Biochemist: The target is a pyrimidine/purine nucleoside phosphorylase from Nitrosomonadales.

Target sequence: MSQFDNVSVVKKANVFFDGKCVSHSVLFPDGTRKTVGVIMPGSQLTFNIDAPELMEITSGTCQVKIAGDTAAKTYTAGMQFNVAANSSFEIHAQDAVNYVCSFG

Starting nanobody, numbered sequentially: QVQLQESGGGLVQAGGSLRLSCAASGRTSGINLMGWYRQAPGKERELVATIDDDRNADYADSVRGRFTIARDNAKNTVYLQMNSLNPEDTAVYYCNADWFLETSLFGAYYWGQGTQVTVSS

Computed backbone of the complex, before any changes:
């Protein structure tokens, strides 16, 4: 799916790691929220997760190592991964990585 | 860890007014957007109004001109003034906060337990 219809976009961005990752919250009519964002090329970031997340990669190439996994995996457009509550993942963006993050 | 507490709901006649309040407590640094949703029996929850930390407000078309959202950033409290109420406004009203945490990609998205608003004809 390339677009969301009938949503509200929060104008103020969520800024992570001094701008290496930036997202906007997207609010659906039913009260669910997703974020749509970009991780800047060359970034090596570690995210700590409070609630379970589903990460969908919509553009670019990255390597992701989820806590507890033995090795990183490569993700490209159309691929997704889950991260459990109270866990973490490390992501290395080879180029501008676009993503959608959902409760998952 | 943010807790949201709604108040101000109740029973009111059509044409009347109510003012809802929602206070955020706990680790409230980083709350970006606050708002109100409502859910009538048998219906999906729907957005009513939002307000950001710069006090920019947005409203659903069904309430525009009748409802006003306001925010006191010092108290981390959001208010919904509801005027010219009609029976279609009957619902449980939920406070919501979108909380930004720099190291959590999803951040935090909190809901209150809700307050009942009943508008009699």
């Amino acid at each position: 799916m390339s677009q969301f219809d009938n949503v509200s976009v929060v104008k103020k961005a969520n800024v992570f790691f001094d701008g290496k990752c930036v997202s906007h919250s997207v609010l659906f009519p039913d009260g669910t929220r997703k974020t749509v964002g970009v991780i800047m090329p060359g970034s090596q970031l570690t995210f700590n997760i409070d609630a379970p997340e589903l990460m969908e990669i919509t553009s670019g190439t990255c390597q992701v190592k989820i806590a507890g996994d033995t090795a990183a995996k490569t993700y490209t457009a159309g691929m997704q991964f889950n991260v459990a509550a109270n866990s973490s993942f490390e992501i290395h963006a080879q180029d501008a990585v676009n993503y959608v993050c959902s409760f998952g | 860890q943010v807790q949201l507490q709604e108040s101000g709901g109740g029973l009111v006649q059509a044409g009347g007014s109510l003012r809802l309040s929602c206070a955020a407590s706990g680790r409230t640094s980083g709350i970006n957007l606050m708002g109100w949703y409502r859910q009538a029996p048998g219906k999906e929850r729907e957005l009513v109004a939002t307000i950001d930390d710069d006090r920019n407000a947005d409203y659903a078309d069904s309430v525009r001109g009748r409802f006003t959202i306001a925010r006191d950033n010092a108290k981390n409290t959001v208010y919904l003034q509801m005027n010219s109420l009609n029976p279609e406004d009957t619902a449980v009203y939920y406070c919501n906060a979108d909380w930004f945490l720099e190291t959590s990609l999803f951040g935090a998205y909190y809901w209150g337990q809700g307050t009942q608003v009943t508008v009699s004809s």

Structural biologist: Every structure and outcome here is a computed view of the interface, not a laboratory measurement.

Biochemist: What happens with F100I and F106K, in the nanobody's CDR3 loop?

Structural biologist: The pair is computed to be unfavorable. It removes two aromatic rings and adds a charge, but neither the start nor the variant docks reliably, so contacts offer no explanation.

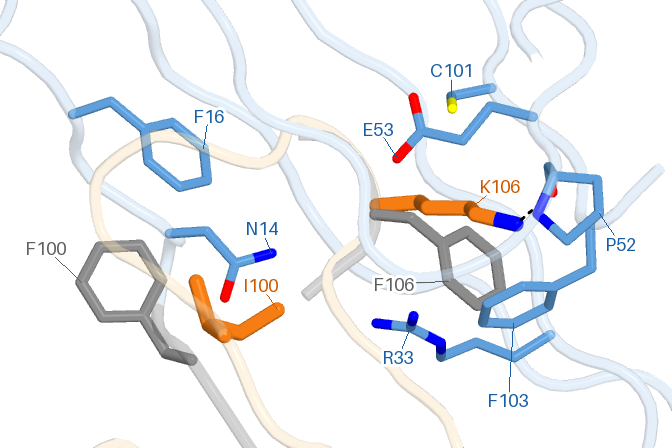
F100I and F106K near target F16, R33 and E53, with old side chains gray, new ones orange and target residues blue. In every panel, a dashed line is a polar contact in that particular model; the discussion ignores those that don't recur across predictions.

Biochemist: And F100W, S104H and Y109D, also in CDR3?

Structural biologist: The modelled interaction gets weaker. Two side chains grow and one turns acidic, with the placement still uncertain.

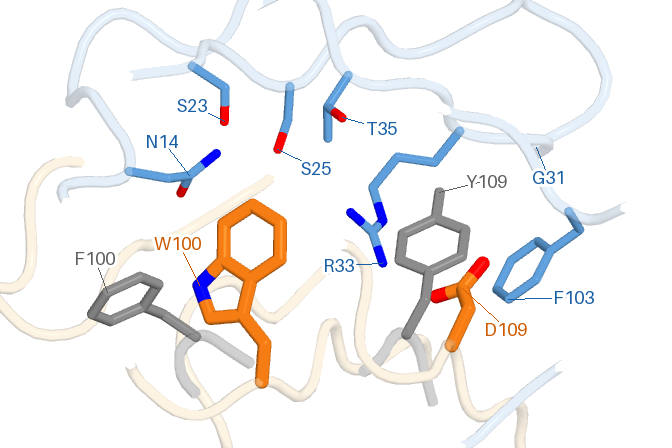
F100W and Y109D beside target N14, S25 and R33.

Biochemist: What about F106W with Y109G?

Structural biologist: Enlarging one ring and deleting another is computed to be unfavorable, again without a trustworthy binding mode.

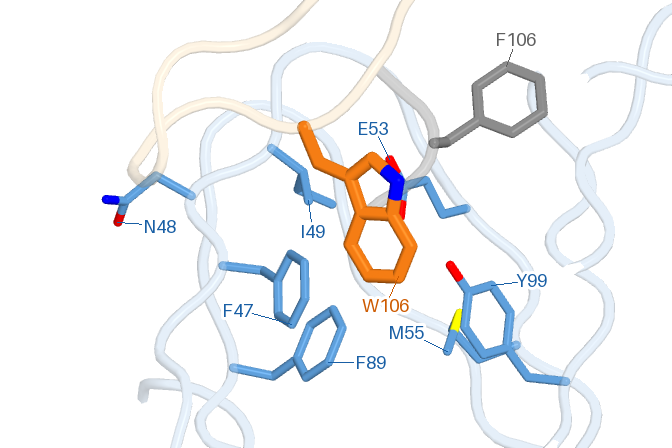
F106W near target F47, I49 and F89, with the old binder laid onto the new pose.

Biochemist: How do E102Y and A108E fare?

Structural biologist: They weaken the modelled interaction. Moving the acidic side chain along CDR3 leaves the docking unresolved.

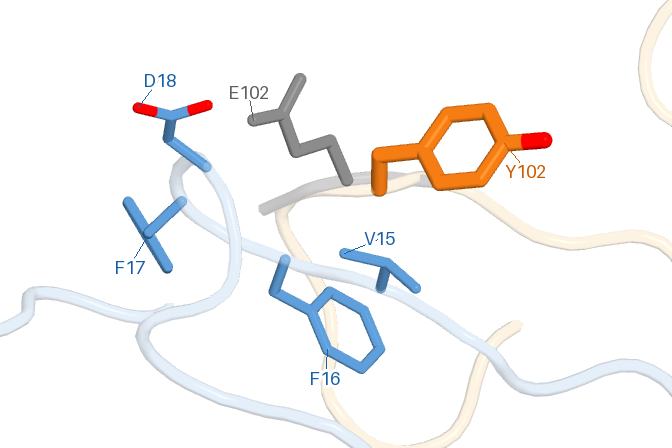
E102Y beside target V15, F16 and F17.

Biochemist: And a charge reversal, E102R?

Structural biologist: That is computed to be unfavorable too, with no dependable contacts to say why.

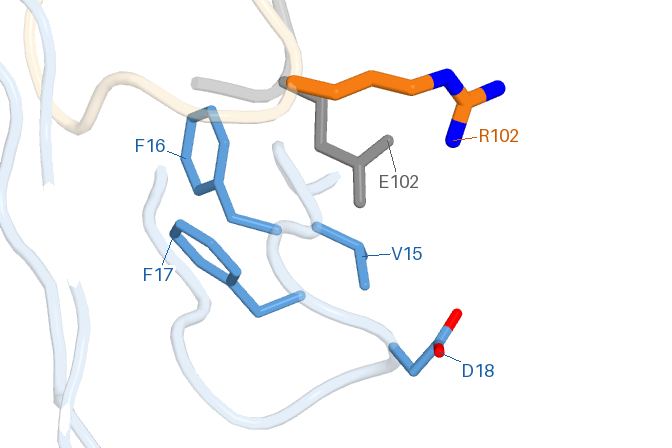
E102R near target F16, F17 and D18.

Biochemist: What do E102I and S104L do?

Structural biologist: The modelled interaction weakens. The more hydrophobic loop finds no definite position, and the start remains the reference.

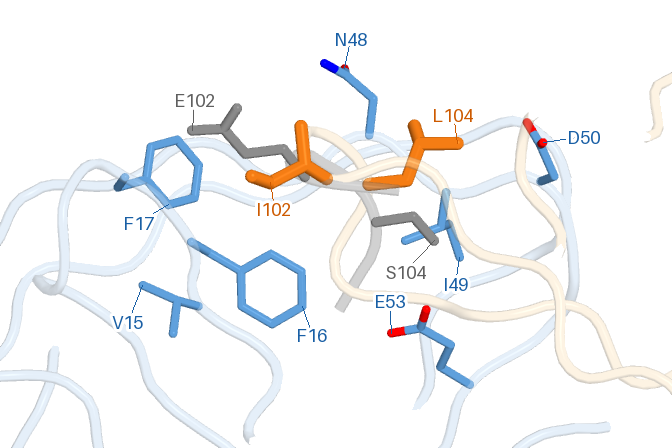
E102I and S104L with target F16, F17 and N48.

Biochemist: What about Y109F, which removes a hydroxyl?

Structural biologist: It is computed to be about neutral. F109 now rests against target R33, as aromatic rings often do with arginine, but the mutation is not kept.

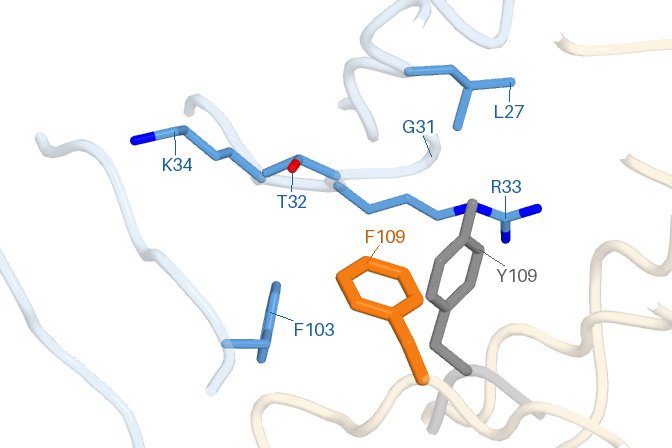
Y109F near target L27, R33 and F103.

Biochemist: And N96W with L105G, both in CDR3?

Structural biologist: The modelled interaction gets stronger, making this the reference. Where the docking was uncertain, W96 now lies against target L27 and G105 forms a backbone hydrogen bond with target N48. Tryptophan suits a hydrophobic partner, and glycine may let the loop approach closely, though their contributions cannot be separated.

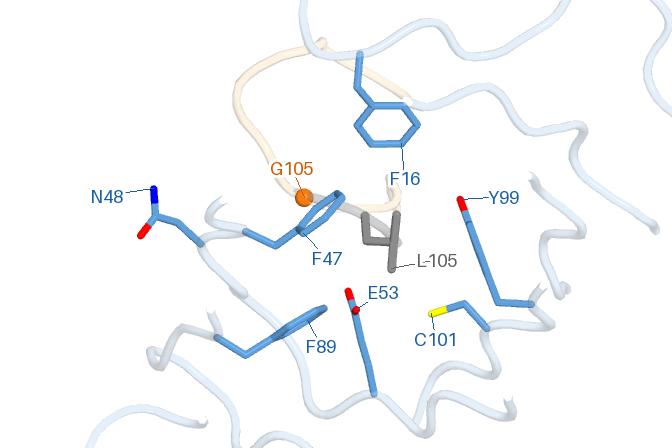
L105G near target F47, N48 and E53.

Biochemist: From there, what do F100V and E102I give?

Structural biologist: They are computed to be strongly unfavorable. In the reference, F100 covers target N14, V15 and F16, and E102 also leans on that F16. With shorter, branched side chains the docking becomes unreliable, perhaps because they cover this strand poorly.

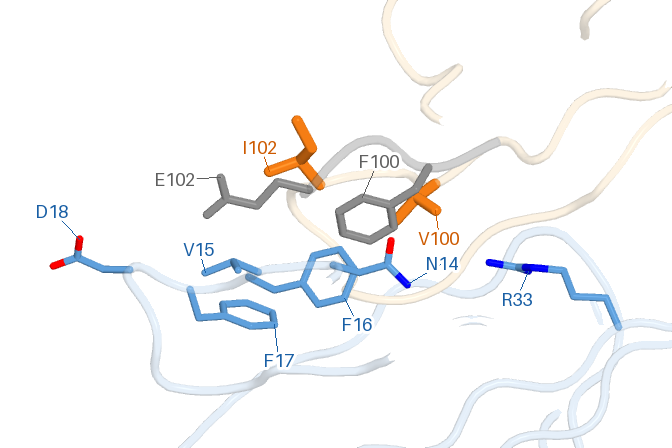
F100V and E102I beside target N14, V15 and F16.

Biochemist: How about F100H, E102A and F106L?

Structural biologist: The modelled interaction gets weaker, and the placement is again doubtful. Besides altering both neighbors of that strand, the variant replaces F106, which sits in a largely hydrophobic target pocket including F16, F47, I49, F89 and F103. Any of these mutations could be responsible.

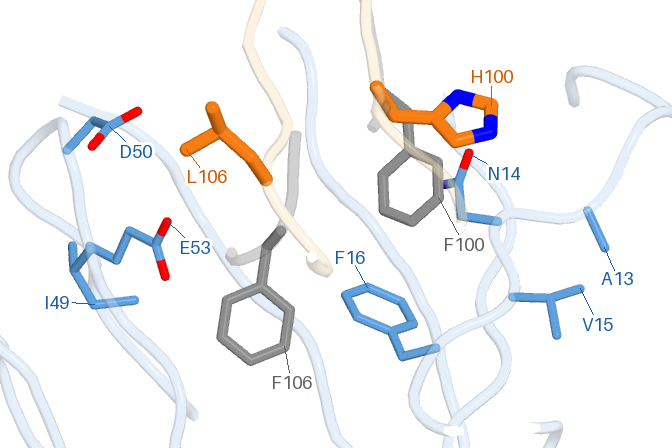
F100H and F106L near target N14, F16 and I49, with the variant laid onto the earlier design's pose.

Biochemist: What happens with E102R, F106R and G107I?

Structural biologist: Together they are computed to be favorable and become the reference. Residue 106 leaves the pocket and, as arginine, forms a salt bridge with target D50. I107 settles against target F16 and F103, where glycine offered little, plausibly taking over some hydrophobic packing. R102 shifts from target F16 to V15 and bonds backbone to backbone with target F17.

The backbone bond to target N48 passes from G105 to S104, while nanobody N32 and D54 reach target N14 and K12, respectively. E102R alone was unfavorable in the starting design, so context may matter.

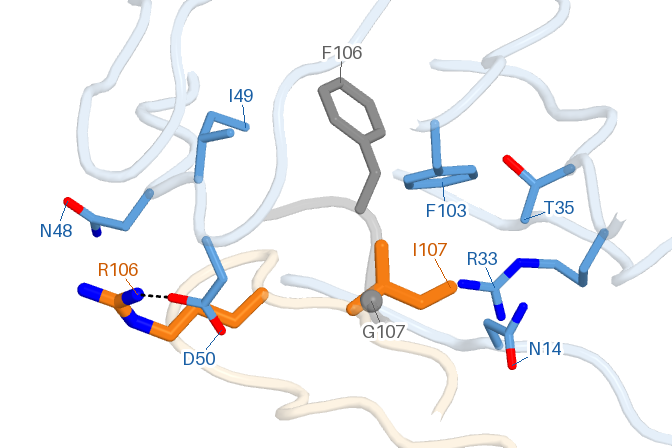
F106R and G107I near target N48, D50 and F103, with the old binder laid onto the new pose.

Biochemist: And A108S with Y109F?

Structural biologist: The modelled interaction strengthens, and both are carried forward. Alanine only grazed target R33, whereas S108 hydrogen-bonds to it through backbone and also bonds to target D50. F109 keeps tyrosine's contacts with target L27 and R33, while N32 loses its hydrogen bond. The new hydroxyl is a plausible cause, but it is not tested alone.

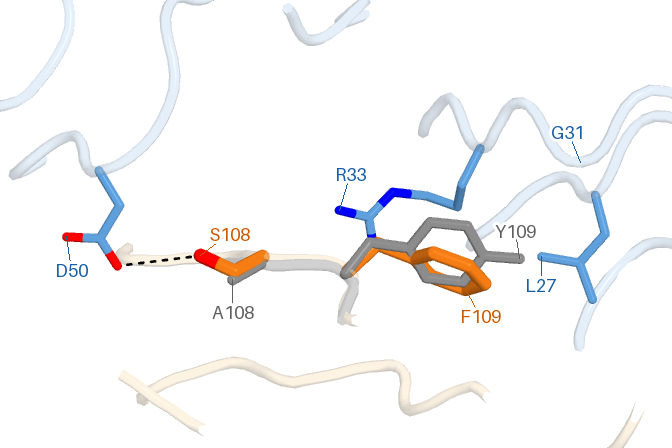
A108S and Y109F with target L27, R33 and D50.

Biochemist: What about N32T in CDR1, with F100I and R106P?

Structural biologist: The modelled interaction gets much weaker. T32 has no lasting contact, I100 keeps target F16 but loses N14, and proline cannot form the salt bridge to target D50. Hydrogen bonds from D98 to target S25 and R102 to target F17 also vanish, suggesting a wider disturbance that the new packing elsewhere does not offset.

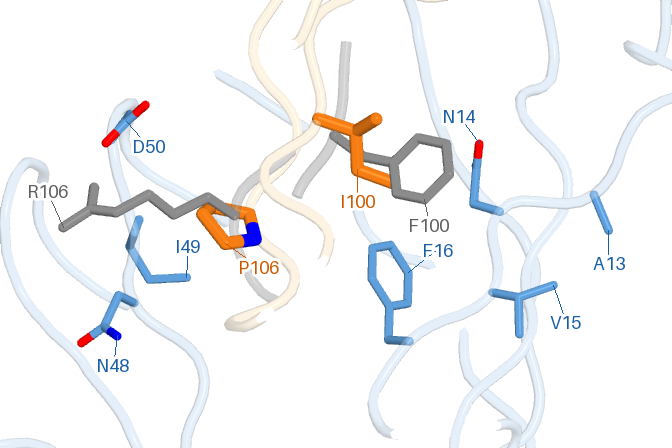
F100I and R106P near target N14, F16 and D50.

Biochemist: How do N32D and I107Q compare?

Structural biologist: They are computed to be unfavorable, although D32 gains a salt bridge with target K12 and nanobody R27 gains one with target D50. Q107 retains target F103 but loses F16. A polar amide may suit that aromatic patch less well than isoleucine.

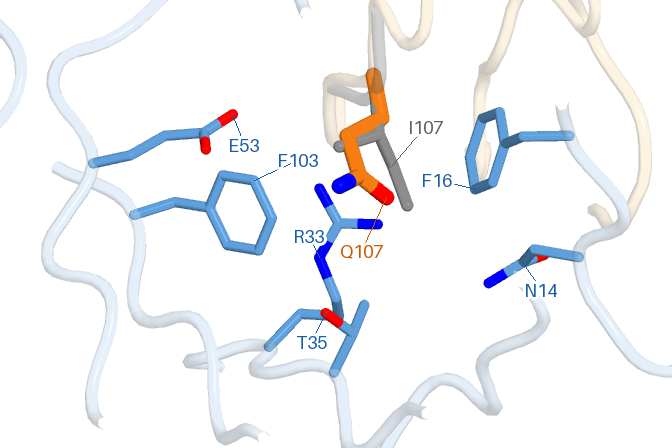
I107Q near target F16, R33 and F103.

Biochemist: And W99L with S108R in CDR3?

Structural biologist: That pair greatly weakens the modelled interaction. W99 only brushed target D50, and leucine has no persistent partner. R108 trades serine's hydrogen bonds for a salt bridge to D50, which R106 already engages. Crowded arginines might be the problem, or tryptophan might support the loop's shape.

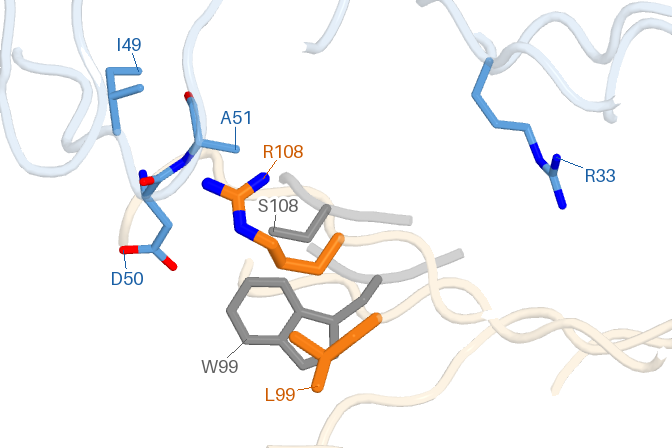
W99L and S108R near target R33, D50 and A51.

Biochemist: What does S104L do alone?

Structural biologist: It is computed to be strongly unfavorable. Leucine keeps the backbone bond to target N48 and adds side-chain contact there, but F109 loses target L27. The extra bulk may shift the loop, though these modest changes hardly explain so large a drop.

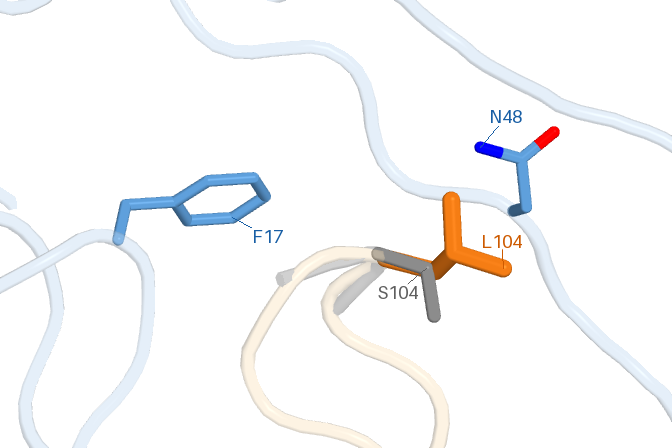
S104L between target F17 and N48.

Biochemist: And D98A with S104D?

Structural biologist: Here the modelled interaction gets far weaker. Alanine gives up D98's hydrogen bond to target S25 and salt bridge to target R33. D104 contacts target N48 much as leucine does, F109 again loses target L27, and F100 loses target N14. Losing the charge pair probably hurts, but position 104 could account for much of the drop.

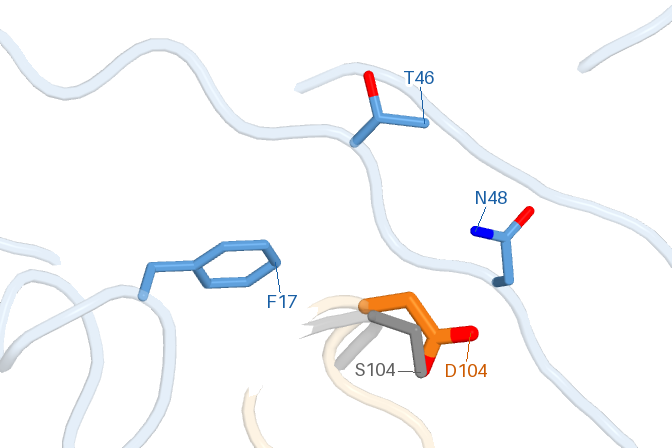
S104D near target F17, T46 and N48.

Biochemist: What about L101N in CDR3?

Structural biologist: It is computed to be favorable and is kept. Both side chains only skim target F16, but N32 regains its hydrogen bond to target N14 and S104 adds another with target N48. The effect seems indirect, with asparagine perhaps favoring a better loop shape.

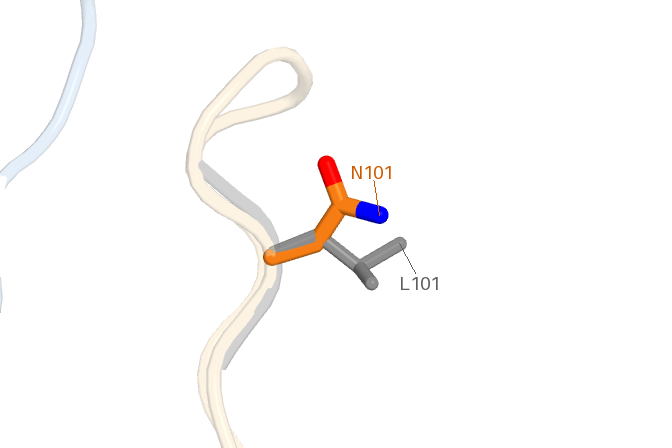
L101N, with no target residue close enough to be drawn.

Biochemist: Which design comes out best overall?

Structural biologist: The one combining N96W, L101N, E102R, L105G, F106R, G107I, A108S and Y109F. Its modelled interaction is far stronger than the start's, with a confidently predicted interface.

Final sequence: QVQLQESGGGLVQAGGSLRLSCAASGRTSGINLMGWYRQAPGKERELVATIDDDRNADYADSVRGRFTIARDNAKNTVYLQMNSLNPEDTAVYYCWADWFNRTSGRISFYWGQGTQVTVSS

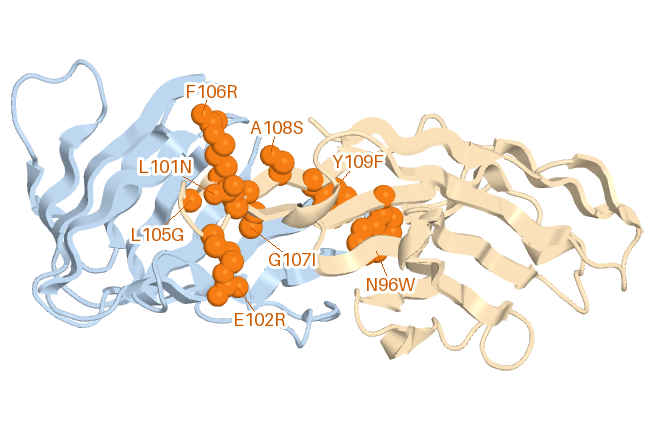
The final complex, with the target pale blue, the nanobody pale orange and side chains that differ from the start as orange spheres.

Biochemist: So what does this target want from a binder?

Structural biologist: The predictions favor a CDR3 that combines hydrophobic packing with well-placed polar groups. Aromatic W96 and F109 cover target L27, F100 lies along target N14 to F16, and aliphatic I107 meets target F16 and F103. Acidic D98 pairs with target R33, while basic R106 and the S108 hydroxyl engage target D50. The backbones of R102 and S104 bond to target F17 and N48, with a small serine preferred at 104 and asparagine over leucine at 101.

Outside that loop, nanobody D53 and D54 pair with target K12, and framework residues cover target L27 to G31.

The predictions argue against leucine at 104 and, less directly because the mutations come in groups, against replacing F100, removing the charges at 98 or 106, making 107 polar or putting arginine at 108. An added salt bridge does not guarantee a stronger modelled interaction when existing contacts are lost with it.